Designing a nanobody against a BrnT family toxin

A surface that mixes hydrophobic and charged side chains poses a double problem: a binder must cover the nonpolar groups without stripping water from charges that then have no partner. The site considered here, on a BrnT family toxin, is such a surface, built from strands, loops and helical residues.

Target sequence: MKIEFDEEKRQRTLADRGLDFADATLVFDGPKFTVLDDREDYGEERFLTLGYLGDRLVAIIWTPRGAARRVISMRKCIDRERRKFRRFVGRSG

Starting nanobody: ELQLVESGGGLVQAGGSLTVSCAASGFTIGDKPMGWSRQAPGKERELVAAIEAGDNTFYADTVKGRFTISRDNAKNTLYLQMNSLKPEDTAMYYCAAIILEREGGYYYFDVYWGQGTQVTVSG

Backbone model:
């Protein structure tokens, strides 16, 4: 999976949250679920992907760019989201 | 009010086939991530098949090639076609949907579950 991002935002997110946008490919290539983010008119299609980076469940907001995905934001999921997601995916794999 | 109602479970012989259905009401299934999880007695619930935006699918290794997930948006219904059934497929099968919600400026995932339908494979 090819990805794009704003380098300055990547560095800020890494400094503030300990999450690197460059690692999004590890989430996209692993077990994950993607939801269309249609709650607002962004002027573009936005998607939110829930998946694992190591042992951490993360949420990635992204938008398509041809064959690539542009990563807009990345955060850790809160305890409620982790519990709900774990119940949904179970112990597969 | 969001509801998921499973049907189509029953007793089937090993090697047989069965289709279970999940009818949604109170929301449009659209391209929301949905899936089928199963729970055998004394076991943890496990995801066996899922479908998400763009109709991408996931299958657990134990069911690959035998199970097919699909949805019919016109009927607002999710399906699981189960072929070549084995006794170890015996379980309660639950339909689930991932819904994106907003509270106080934050976006959260929630998961809605049906009540389940029992599939029993004898043989």
């Amino acid at each position: 999976m090819k990805i794009e991002f704003d380098e300055e935002k990547r560095q800020r997110t890494l400094a503030d949250r300990g999450l690197d946008f460059a690692d999004a490919t590890l989430v996209f290539d692993g077990p994950k679920f993607t939801v269309l983010d249609d709650r607002e008119d962004y002027g573009e299609e936005r998607f939110l992907t829930l998946g694992y980076l190591g042992d951490r469940l993360v949420a990635i907001i992204w938008t398509p760019r041809g064959a690539a995905r542009r990563v807009i934001s990345m955060r850790k999921c809160i305890d409620r989201e982790r519990r709900k997601f774990r119940r949904f995916v179970g112990r597969s794999g | 009010e969001l509801q998921l109602v499973e049907s189509g479970g029953g007793l089937v012989q090993a090697g047989g086939s069965l289709t279970v259905s999940c009818a949604a009401s109170g929301f449009t299934i659209g391209d929301k991530p949905m899936g089928w999880s199963r729970q055998a007695p004394g076991k943890e619930r496990e995801l066996v098949a899922a479908i998400e935006a763009g109709d991408n699918t996931f299958y657990a290794d134990t069911v690959k090639g035998r199970f097919t997930i699909s949805r019919d948006n016109a009927k607002n219904t999710l399906y699981l076609q189960m072929n070549s059934l084995k006794p170890e497929d015996t379980a309660m099968y639950y339909c689930a949907a991932i819904i994106l919600e907003r509270e106080g400026g934050y976006y959260y995932f929630d998961v809605y579950w049906g009540q389940g339908t029992q599939v029993t494979v004898s043989g």

Every structure and outcome below is a computed prediction, and no binding has been measured. Residues are numbered sequentially along each chain, not by an antibody convention. Each variant is compared with its parent, the best design up to that point, and every replacement is in the binder.

1. Together, F109L and D110N render the binder less potent in the prediction. In the parent's CDR3, F109 lies against target L50 and E81 and hydrogen-bonds to E81 through its backbone, while D110 forms salt bridges with target R80 and K84. The variant cannot be placed reliably on the target. Losing the ring, the charge or both could be responsible, and neither replacement is kept.

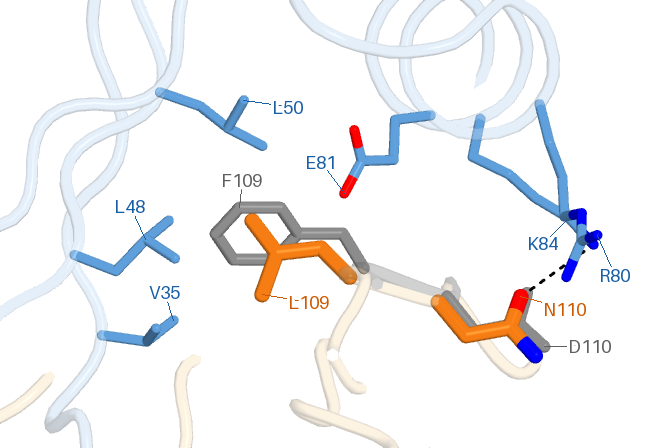
F109L and D110N near target L50, R80, E81 and K84, with old side chains in gray, new ones in orange and target residues in blue. Only one of the repeated predictions is pictured each time, with dashes for its possible hydrogen bonds; the text counts only contacts that most of the models share.

2. In a word, the predicted effect of D31S is neutral. The CDR1 aspartate only grazes target L36, and serine only grazes target T34. Neither seems to contribute much in this parent, so D31 stays.

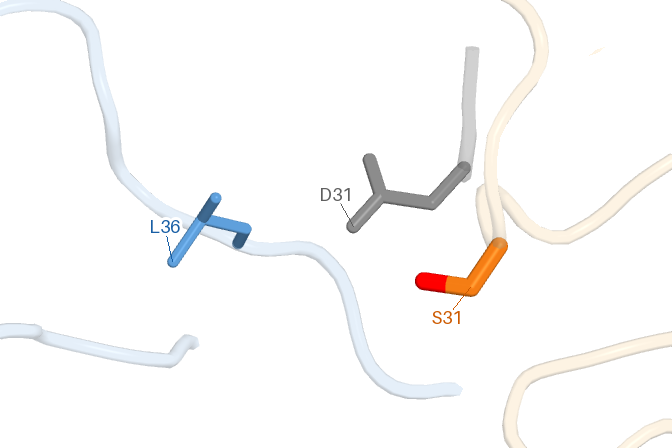
D31S beside target L36.

3. The short version for F109Y: likely much worse binding. Phenylalanine rests against target L50 and E81, whereas the tyrosine variant has no dependable binding position. The only addition is a hydroxyl, which suggests that this partly nonpolar site lacks either room or a hydrogen-bond partner for it. F109 is retained.

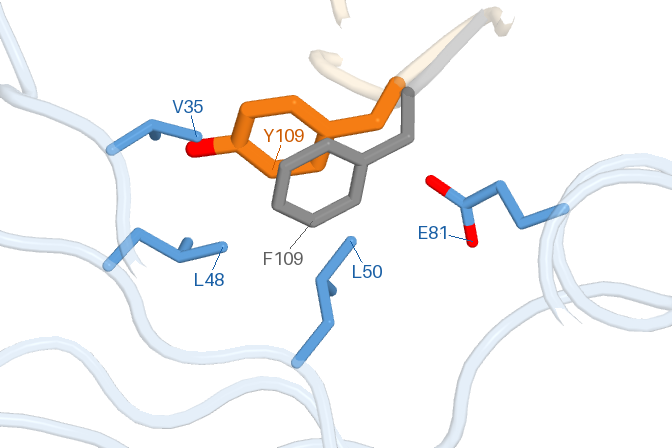
F109Y among target V35, L48, L50 and E81.

4. R102Y, when placed in the parent, leaves predicted binding about where it was. This CDR3 arginine forms a salt bridge with target E40, while tyrosine merely brushes target R39. Elsewhere, binder I98 gains contact with target F85. The salt bridge may be worth little, as is common where water competes for the charges. The parent stands.

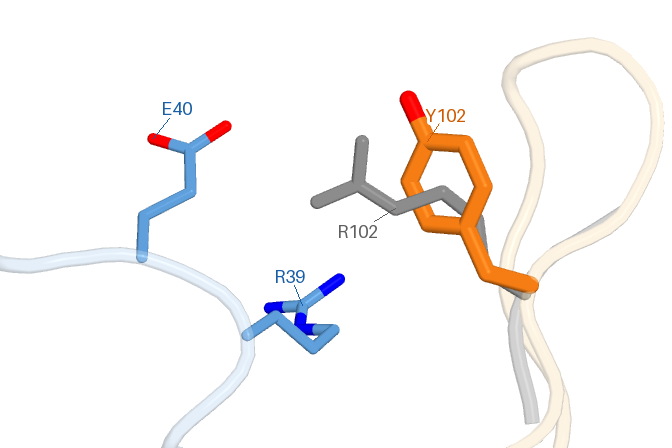
R102Y near target R39 and E40.

5. The Y107H change helps predicted binding and is carried forward. In CDR3, histidine preserves tyrosine's packing against target R39 and its backbone hydrogen bond to target R75, but exchanges a hydrogen bond to E40 for one to R39. Binder P33 also gains contact with target T34. The smaller ring, whose nitrogen can accept a hydrogen bond, may sit more comfortably beside the arginine.

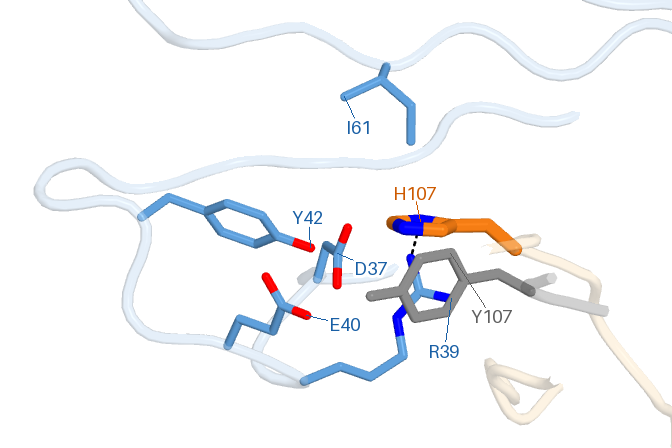
Y107H with target D37, R39, E40, Y42 and I61.

6. F109N yields a binder expected to grip the target far less firmly than the parent. The phenyl ring here touches target L50, E81 and F85; with asparagine, no credible complex emerges. A short, polar amide is a poor substitute among these nonpolar surfaces. Read alongside F109Y, the result suggests a need for hydrophobic bulk without a polar tip, and F109 stays.

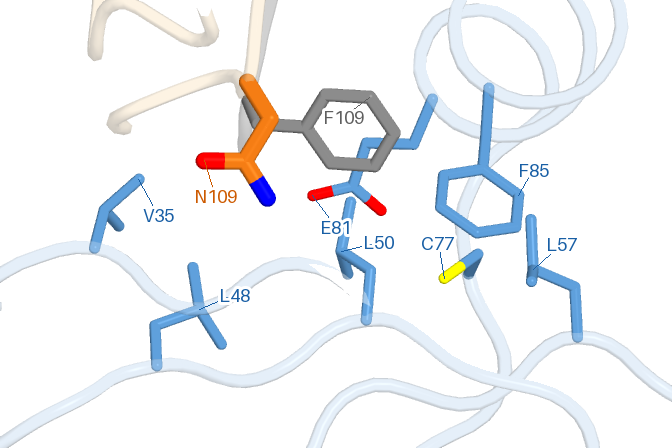
F109N amid target residues including L50, E81 and F85.

7. E52Q renders the modelled binder more potent and becomes part of the parent. Both residues at this CDR2 position lie against target F33 and hydrogen-bond to the backbone of T34, but glutamine also bonds to the backbone of target K32. An amide can both donate and accept hydrogen bonds, and it costs less to bury than a carboxylate. Either property could suit this strand.

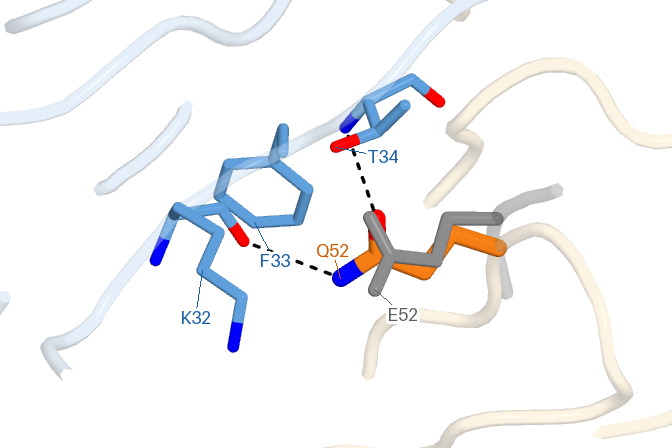
E52Q alongside target K32, F33 and T34.

8. Summed up in a word, the forecast for R102G is neutral. The salt bridge to target E40 disappears, and glycine makes a backbone hydrogen bond to target R39. Since both tyrosine and glycine are tolerated, the arginine side chain appears dispensable. With nothing gained, R102 remains.

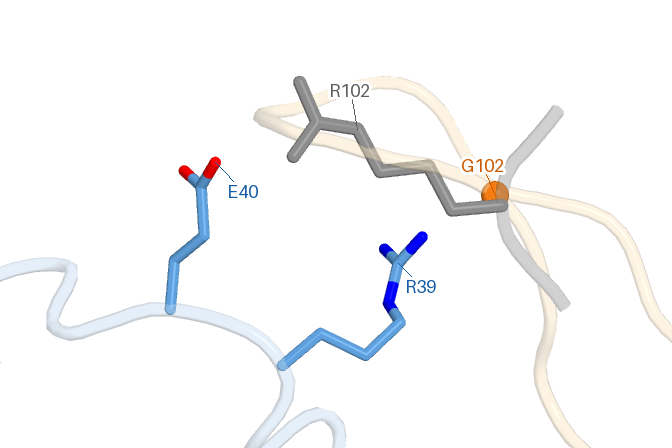
R102G near target R39 and E40.

9. The short version for G35I: likely no change. Glycine in CDR1 scarcely reaches target F88, whereas isoleucine packs against it. The added contact brings no evident benefit, perhaps because binder A96, I98, V111 and W113 already cover that ring. The parent keeps G35.

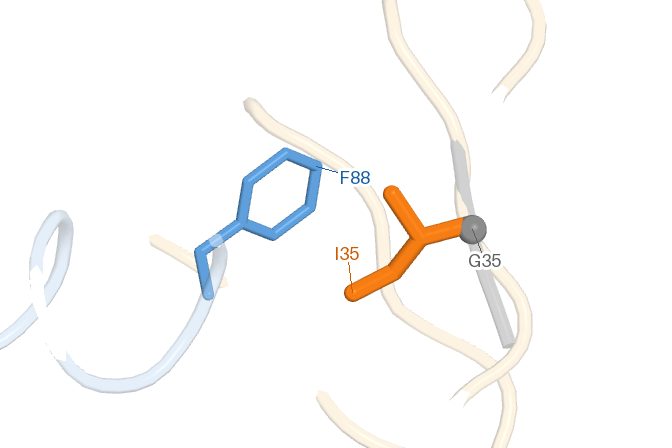
G35I beside target F88.

10. I98T, when placed in the parent, shifts predicted binding sharply for the worse and is discarded. This CDR3 isoleucine touches three target phenylalanines, F33, F85 and F88, spanning strand and helix. The threonine variant has no reliable docked position. Threonine is similarly branched but smaller and polar, so it probably both underfills the aromatic cluster and brings a hydroxyl into it.

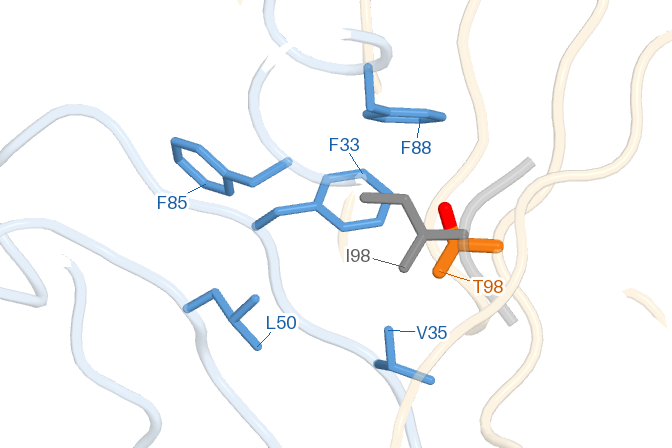
I98T among target F33, V35, L50, F85 and F88.

11. The P33V change helps computed binding and is adopted. In CDR1, proline contacts target F33, T34 and V35; valine gives up T34 and reaches F88. Nearby, binder A53 gains a backbone-to-backbone hydrogen bond with target T34, and binder D31 and L47 pick up packing against target L36 and F88, respectively. Binder Q52 loses its bond to target K32, and I98 its contact with target F33. The benefit may come from this wider resettling as well as from valine's own packing.

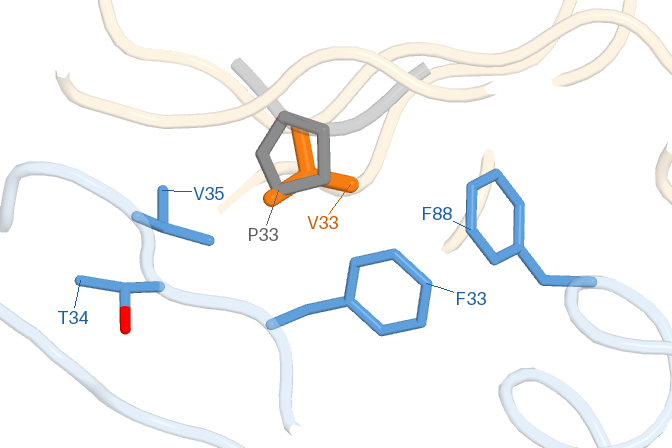
P33V with target F33, T34, V35 and F88.

12. L100I yields a binder predicted to hold the target less firmly than the parent. Both isomers in CDR3 contact target V35, D37, R39 and L48. The variant adds a backbone hydrogen bond to R39 and a salt bridge from binder E103 to target R80, while binder A53 loses contact with V35. These contacts do not readily explain the decline, although branching nearer the backbone may fit less well. L100 stays.

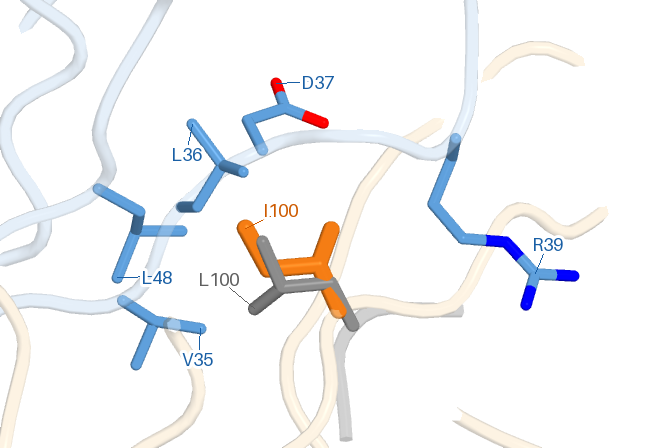
L100I near target V35, L36, D37, R39 and L48.

13. A50G is expected to render the binder neither more nor less potent. Removing this CDR2 methyl group ends its contact with target F33, and binder Q52 also loses touch with that ring. Both contacts therefore seem minor, and the parent is unchanged.

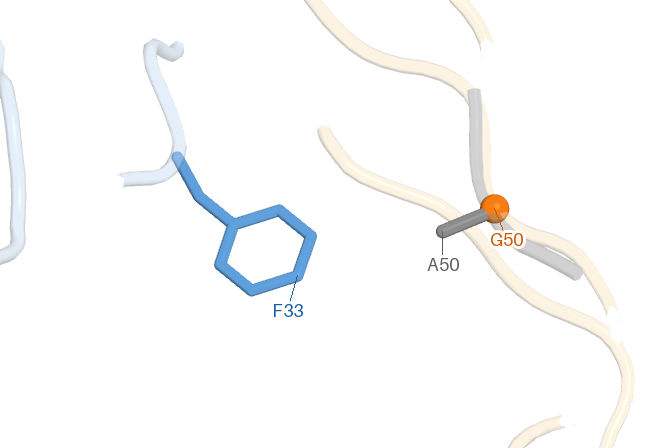
A50G beside target F33.

14. The one-word prediction for Y108W is neutral. Tyrosine in CDR3 lies against target R80 and E81; tryptophan instead meets target L48, A59, I61 and R75, with a backbone hydrogen bond to E81. Meanwhile, binder A53 loses target V35, and R102 loses its packing and salt bridge with target E40. Gains and losses may cancel, or all may be small. Y108 is retained.

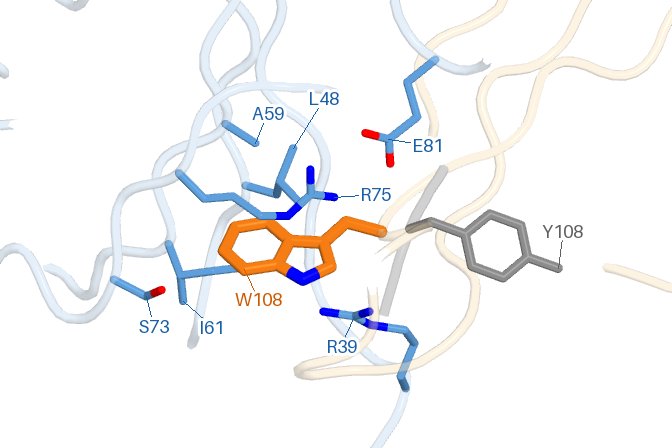
Y108W amid target residues including L48, A59, I61, R75 and E81.

15. In short, H107Q likely makes no difference. Both residues pack against target R39 and make a backbone hydrogen bond to target R75. Glutamine also hydrogen-bonds to R39, which histidine does not do in this parent's model. That bond alone is thus unlikely to decide the outcome, and a polar side chain smaller than tyrosine may be what matters. H107 stays.

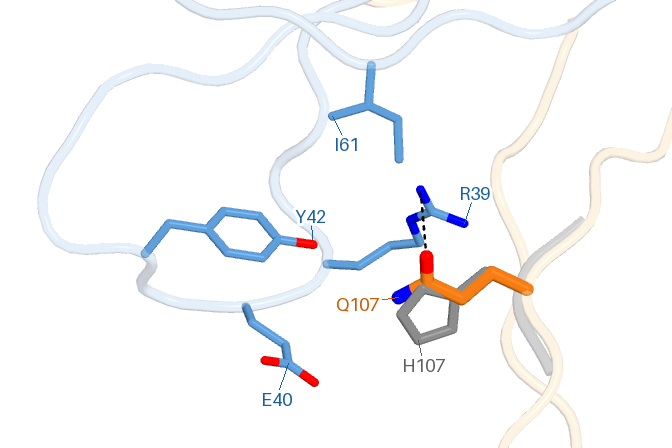
H107Q with target R39, E40, Y42 and I61.

16. G54F and N56K, when placed together in the parent, shift predicted binding favorably, and both are kept. Neither original CDR2 residue has a lasting contact with the target. F54 now packs against target F47 and W62, while K56 sits near target K32, a potentially repulsive pairing of positive charges. The aromatic packing is chemically attractive, but no variant separates the replacements, so the gain belongs to the pair.

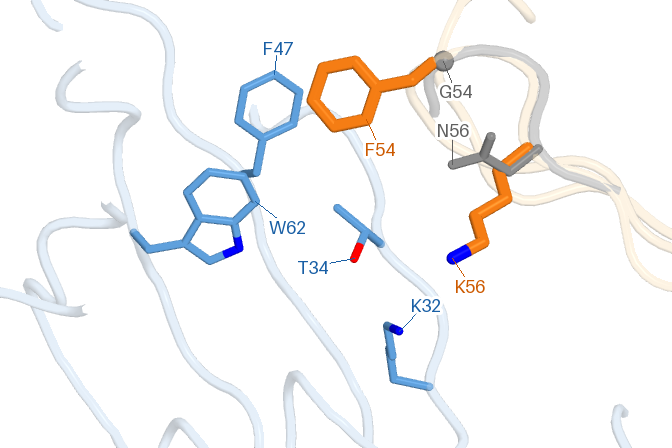
G54F and N56K near target K32, T34, F47 and W62.

The best design overall carries P33V, E52Q, G54F, N56K and Y107H. It is predicted to bind far better than the starting nanobody, and its interface is modelled with confidence.

Final sequence: ELQLVESGGGLVQAGGSLTVSCAASGFTIGDKVMGWSRQAPGKERELVAAIQAFDKTFYADTVKGRFTISRDNAKNTLYLQMNSLKPEDTAMYYCAAIILEREGGYHYFDVYWGQGTQVTVSG

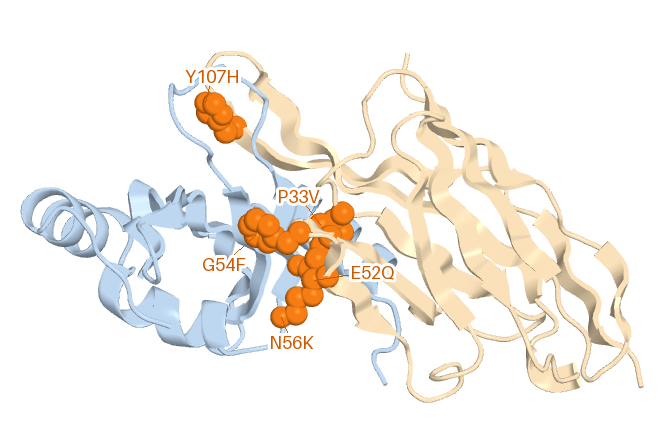
The final complex, with the target in pale blue, the binder in pale orange and side chains that differ from the start as orange spheres.

Against this target, the predictions favor a hydrophobic core in which binder I98 and F109 cover target L50, F85 and F88, supported by valine at position 33 and leucine at 100. Around that core, they favor a neutral amide at binder position 52 facing the target's strand backbone, histidine or glutamine at 107 beside target R39, and the F54 and K56 pair, which extends the interface to target F47 and W62. Binder positions 31, 35, 50, 102 and 108 tolerate the replacements tried without improving, so extra contacts alone are no guide. The predictions disfavor isoleucine at 100, the joint loss of the F109 ring and D110 charge, and above all polar groups at 98 or 109.